Student: The target is a nucleotidyltransferase from a Planctomycetota bacterium, and the binder is an 89-residue miniprotein.

Target: MRLDLTNLGNAVDSLEAALKALGSCQGESFSVEIRETIKAGVVQNFEISYEMGWKFMKRWITGKLGTAALEGLSRKELFRLAGENGFIDNVEGWILFHHLRNQTTHTYSSDRADEVLDASPNLLSACRKLYQVIAKDND

Starting binder: MEEEKLKKFRKFVSKIFSNFIKIIKNGKLSPEQRKILIEFLKARLKFLSSNDNDVVVDFFAERFGLEPKDVDKEYKKIVKKAEKKLKKQ

Predicted starting complex, target first:
Amino acid sequence: MRLDLTNLGNAVDSLEAALKALGSCQGESFSVEIRETIKAGVVQNFEISYEMGWKFMKRWITGKLGTAALEGLSRKELFRLAGENGFIDNVEGWILFHHLRNQTTHTYSSDRADEVLDASPNLLSACRKLYQVIAKDND
Amino acid sequence: MEEEKLKKFRKFVSKIFSNFIKIIKNGKLSPEQRKILIEFLKARLKFLSSNDNDVVVDFFAERFGLEPKDVDKEYKKIVKKAEKKLKKQ
């Protein structure tokens, strides 16, 4: 089975660039306006990269195990199945990302933005590992 | 009502790019800060302008209560305009 990884790879690259920009804000050299713009960009990159990650995970599982393997599964069950098959190694991390993604869809809060920012490096690592798993077996 | 949702979407996406472009052009930035922000904007534009980016379209359609085809049309226009503005700099 072969998936076009271009969009997953671009999402990983975009999230990485956003996190580098966020890291550069830790000094007092950026204005509040610039820092808030960077933070908003990281939050949006997190949200879209999460969607990209789980959808590519689902596509990969469908190709490896068939559509029937996914029938009736919750998002949490999808992540557990992926972990059982060695496609991801941090099921609890993906469950947390799912929780955080749902919060950003329905609420506007600086506290929730901070939780997303804190989780974003782990999402980057998880998506990168997923990319690598798919790329290794991608025919 | 549908037109109002589309107008809100248009404003939201356009402002994301215009804020970054304004900061890069007019901000009090060191050369290193400018490089980091340009790399961020370039990576984001590459991601958002990819062919077959149904995940991005669905994300915005859900957020703004719009049909995916309407989002796809408008979002691509906005990204192309942002790319041209960045190219001029």

What is the site like?

Tutor: It is a mostly helical surface, with nonpolar residues such as Ala17, Ala21, Ile38 and Ile48 among polar ones such as Asn7, Gln44 and Arg59. All structures and binding effects here are computed, not measured.

Student: What does A43K do in the binder's second helix?

Tutor: Predicted affinity is essentially unchanged, so the starting design remains the current lead. Alanine only grazes the target's Asp13, Ser14 and Ala17. Lysine packs against them, with no evident benefit.

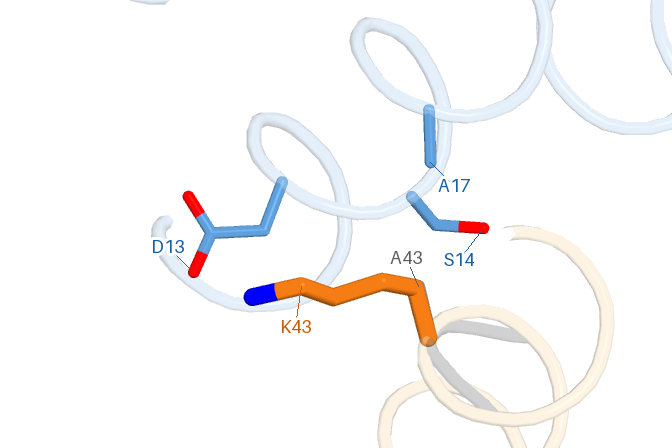
A43K beside the target's Asp13, Ser14 and Ala17, with the old side chain gray, the new one orange and target residues blue. Throughout, dashed lines are the polar contacts of just the one model drawn; the discussion ignores those that don't recur across predictions.

Student: And V55W, in the third helix?

Tutor: It is predicted to bind more weakly and is dropped. Valine rests against the target's Glu51, Met52 and Lys55, while tryptophan keeps only Met52. Despite new contacts elsewhere, the binder's Asp54 loses its salt bridge to the target's Arg59, suggesting that the bulky ring shifts the fit.

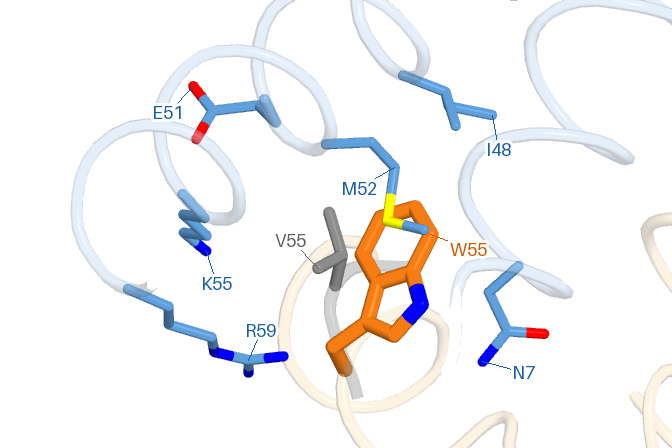
V55W with the target's Asn7, Ile48, Glu51, Met52, Lys55 and Arg59.

Student: What about N51E, in the loop between those helices?

Tutor: Predicted affinity holds steady, and the substitution is not kept. A backbone hydrogen bond to the target's Asn7 fades, apparently at little cost.

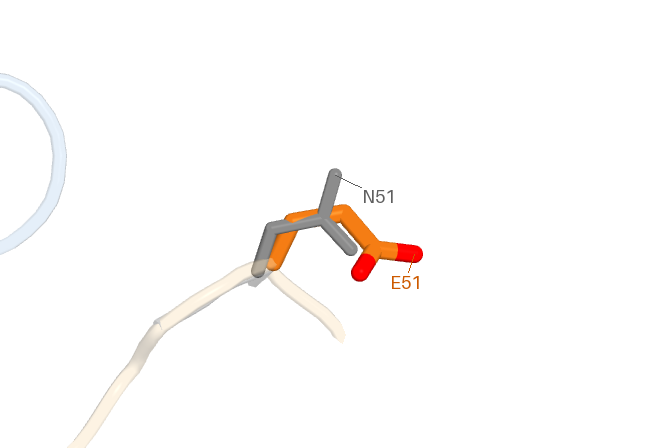
N51E, with no target residue near enough to show.

Student: How does E39D+A43S+R44P fare?

Tutor: It is predicted to destabilize the complex severely and is discarded. Originally, Arg44 hydrogen-bonds to the target's Gln44, while the other two hardly touch the target. Now no reliable binding arrangement emerges. Proline may disrupt the second helix, though this candidate cannot separate the three effects.

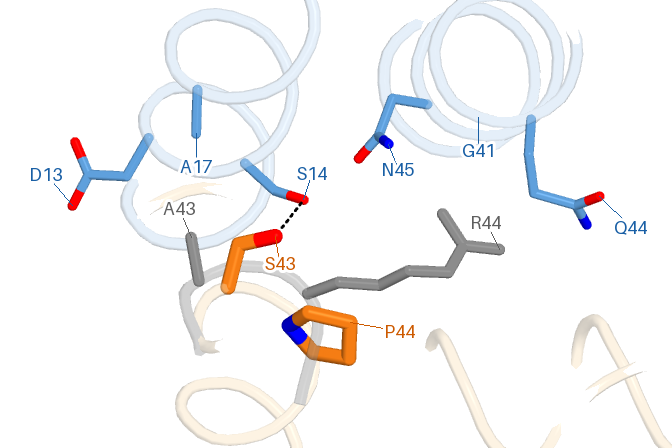
A43S+R44P with the target's Asp13, Ser14, Ala17, Gly41, Gln44 and Asn45.

Student: What does R44Y do?

Tutor: Predicted affinity increases, making this the current lead. Tyrosine still hydrogen-bonds to the target's Gln44 and also packs against it and Asn45. A ring with a polar tip plausibly suits these amides by offering both surface and a bonding partner. The binder's Lys22 also gains a salt bridge to the target's Glu33.

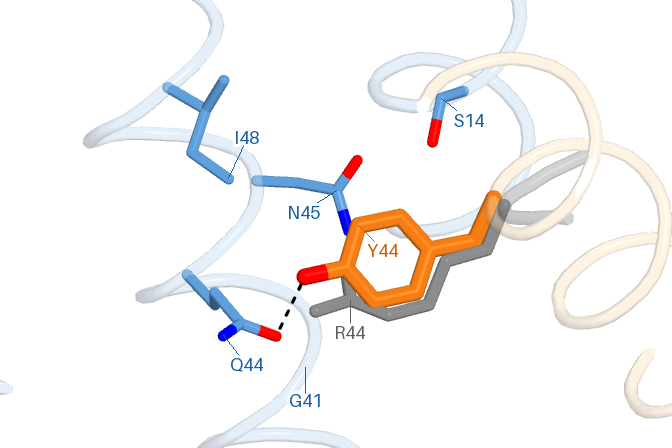
R44Y with the target's Ser14, Gly41, Gln44, Asn45 and Ile48.

Student: And I23L+I36V+R63H on that design?

Tutor: The candidate is predicted to bind more weakly, so Tyr44 continues without these additions. In the first helix, Leu23 keeps the target's Ile34 but loses Thr37. In the third, His63 lacks arginine's salt bridge to the target's Glu47. Val36 preserves isoleucine's contacts. Either loss could contribute.

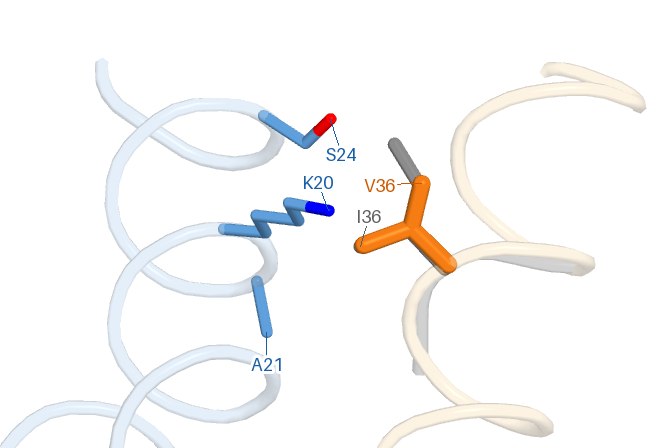
I36V with the target's Lys20, Ala21 and Ser24.

Student: What happens with K46S?

Tutor: Predicted binding is about the same, and lysine stays. It lies against the target's Asn10, which the shorter serine scarcely reaches, so that contact seems dispensable.

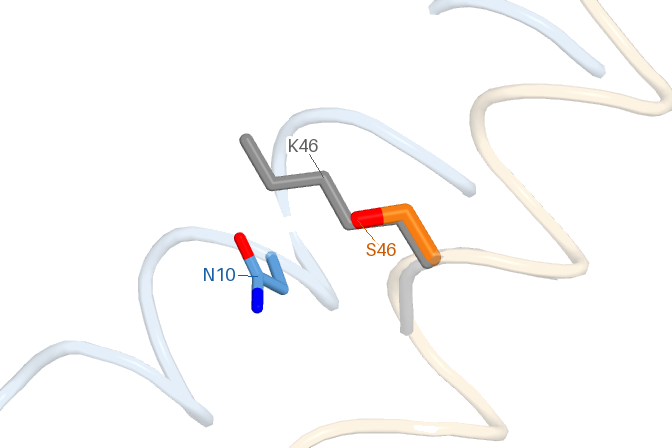
K46S beside the target's Asn10.

Student: And F20L, in the first helix?

Tutor: It is predicted to bind more tightly and becomes the current lead. Phenylalanine contacts the target's Thr37 and Ile38, leucine only Thr37. The smaller nonpolar side chain may fit more comfortably, but the contacts do not explain the gain.

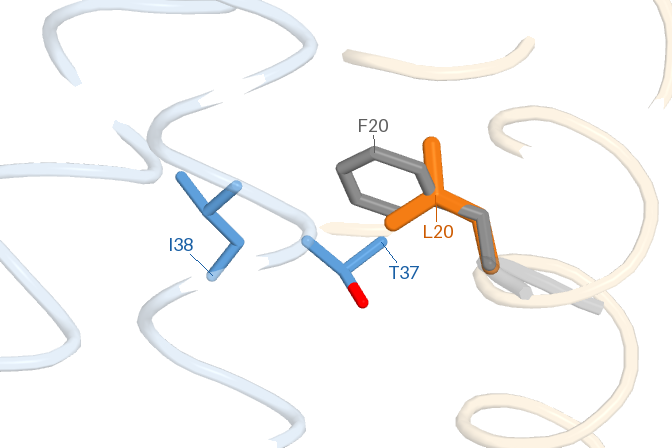
F20L with the target's Thr37 and Ile38.

Student: What does Q33E do?

Tutor: Predicted affinity barely moves, so glutamine remains. Both side chains, similar in shape, rest on Phe30 in a target loop, and the added charge appears tolerated.

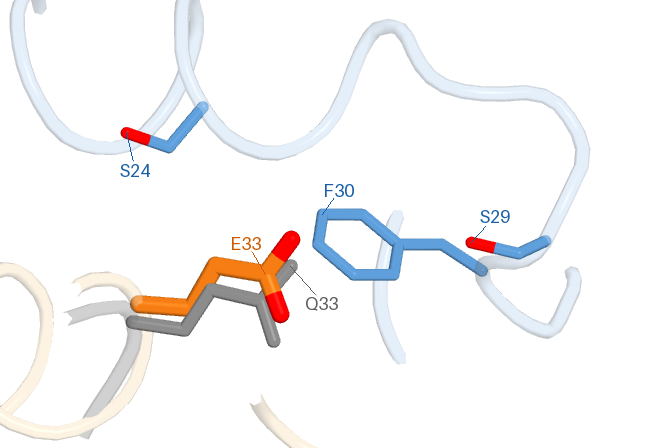
Q33E with the target's Ser24, Ser29 and Phe30.

Student: How about I16V+I36V+F40N?

Tutor: Predicted binding is comparable, and the current lead stands. Both valines keep the isoleucines' contacts. Asn40 retains the target's Ala17, Ala18 and Ala21 but loses Gly41. Small gains elsewhere, including the binder's Phe59 meeting the target's Glu51, might compensate.

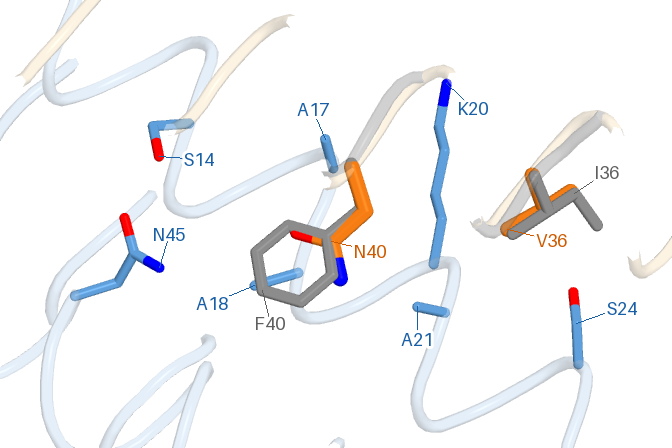
F40N+I36V with the target's Ser14, Ala17, Ala18, Lys20, Ala21, Ser24 and Asn45.

Student: And L29V+Q33K+V55F?

Tutor: Predicted affinity decreases sharply, and all three are dropped. Val29 still meets the target's Phe30, while Lys33 leaves it for a salt bridge with Glu28. Phe55 reaches the target's Phe56 and Arg59 but loses Glu51, and the binder's Asp54 again loses its salt bridge. That echoes tryptophan and suggests crowding at position 55, although the other substitutions may share responsibility.

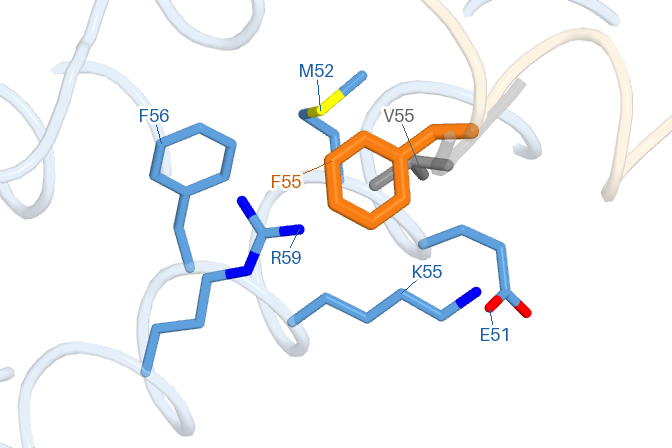
V55F with the target's Glu51, Met52, Lys55, Phe56 and Arg59.

Student: What about E62L, in the third helix?

Tutor: It is predicted to leave stability much as it is, and is not adopted. Glutamate only brushes the target's Arg101, and leucine makes no lasting contact, so little seems at stake.

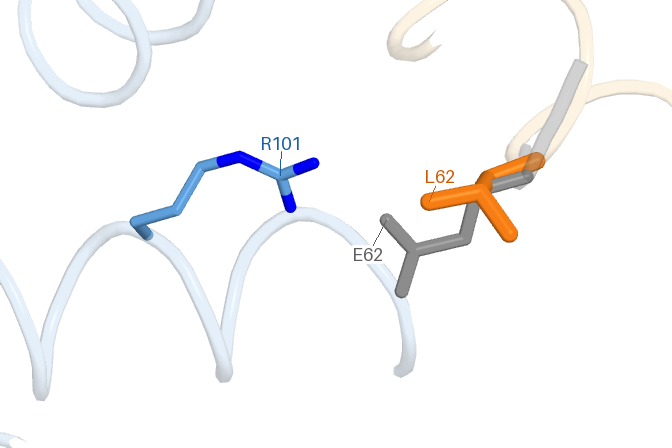
E62L near the target's Arg101.

Student: How does F40L turn out?

Tutor: It is predicted to destabilize the complex, so phenylalanine stays. The ring covers the target's Ala17, Ala18, Ala21 and Gly41, whereas leucine reaches only the first two. Losing Ala21 may matter, since asparagine keeps it in the earlier, neutral combination. Size alone cannot explain both results.

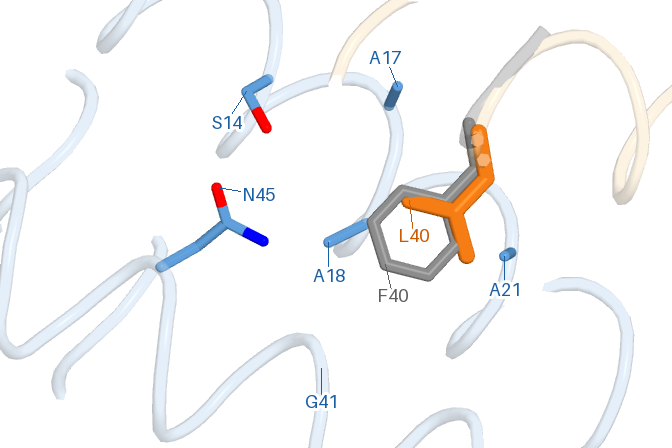
F40L with the target's Ser14, Ala17, Ala18, Ala21, Gly41 and Asn45.

Student: And L20D+Q33N+L37Q?

Tutor: This candidate is predicted to bind far more weakly and is set aside. The original residues pack against the target's Thr37, Phe30 and Ile38, respectively, and their replacements make only glancing contact. Putting charged or polar groups in place of two leucines probably weakens the hydrophobic interface, though no single substitution is isolated.

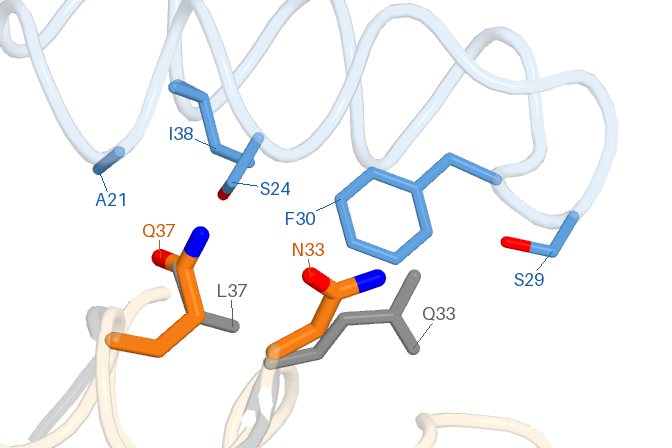
L37Q+Q33N with the target's Ala21, Ser24, Ser29, Phe30 and Ile38.

Student: What does A43K do now that Leu20 and Tyr44 are present?

Tutor: Predicted affinity is again about level, and alanine stays. Lysine packs against the target's Asp13 and Ala17, but no salt bridge appears despite the nearby negative charge.

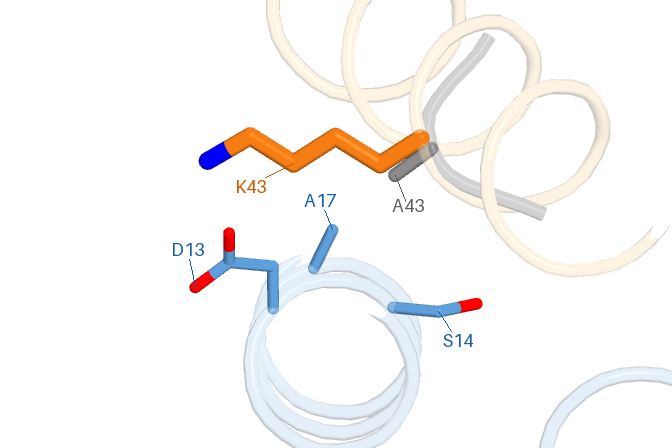
A43K with the target's Asp13, Ser14 and Ala17.

Student: And F47L+S50G+D52N?

Tutor: It is predicted to stabilize the complex and becomes the current lead. Leu47 keeps the target's Asn10, Ala11, Ser14 and Ile48 but loses Met52. Gly50 gives up serine's hydrogen bonds to the target's Asn7 and Asn10. Asn52 retains a backbone bond to Asn7, and the binder's Asn53 gains a hydrogen bond there. Glycine's flexibility or the removal of a charge might help the loop settle, but the credit belongs to the set.

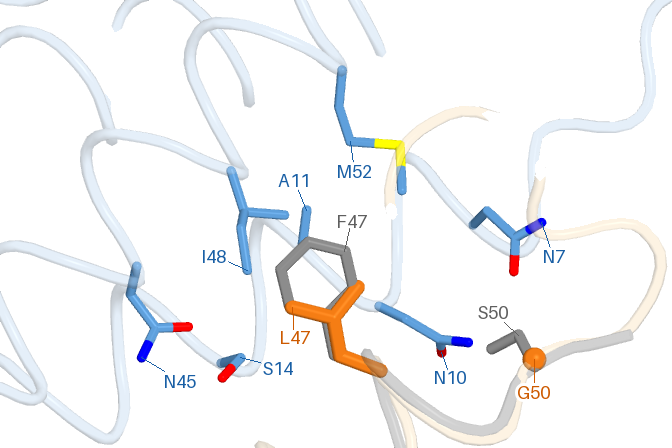
F47L+S50G with the target's Asn7, Asn10, Ala11, Ser14, Asn45, Ile48 and Met52.

Student: What about R63K?

Tutor: Predicted affinity shows no real change, and arginine is retained. Lysine keeps the positive charge but loses the salt bridge to the target's Glu47. That bridge therefore seems nonessential, and its loss alone may not explain the result with histidine.

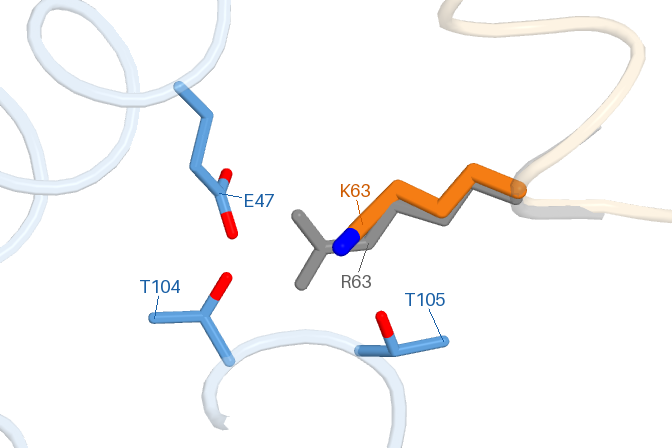
R63K with the target's Glu47, Thr104 and Thr105.

Student: Which design comes out best overall?

Tutor: The one carrying F20L+R44Y+F47L+S50G+D52N. It is predicted to bind much more tightly than the start, with a confidently modelled interface.

Final binder: MEEEKLKKFRKFVSKIFSNLIKIIKNGKLSPEQRKILIEFLKAYLKLLSGNNNDVVVDFFAERFGLEPKDVDKEYKKIVKKAEKKLKKQ

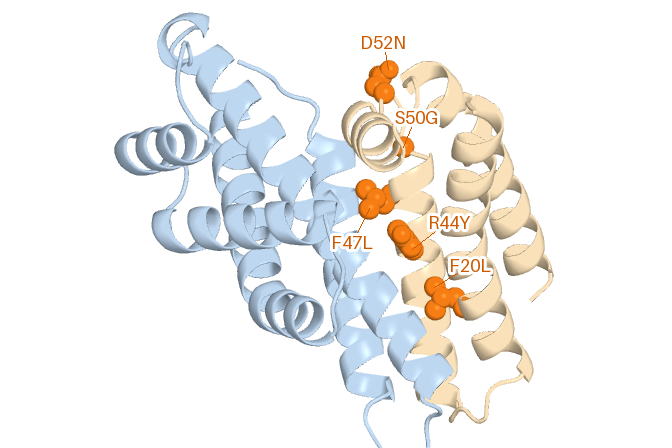
The final complex, with the target pale blue, the binder pale orange and side chains that differ from the start as orange spheres.

Student: So what does this target want from a binder?

Tutor: The predictions favor nonpolar coverage of its helices: the binder's Leu20 and Ile23 against Thr37, Leu37 against Ile38, and Phe40 across the alanine patch. Binder position 44 favors tyrosine, which both packs and hydrogen-bonds at the target's Gln44. Leu47, Gly50 and Asn52 are favored as a group, with the loop bonding to the target's Asn7. Compact Val55 suits the surface around the target's Met52 and leaves the neighboring salt bridge intact.

They argue against large rings at binder position 55 and leucine at 40. Less certainly, because these come in combinations, they disfavor proline at 44 and polar replacements at 20 and 37. Changes tried singly at 43, 46, 51, 62 and 63 make little predicted difference.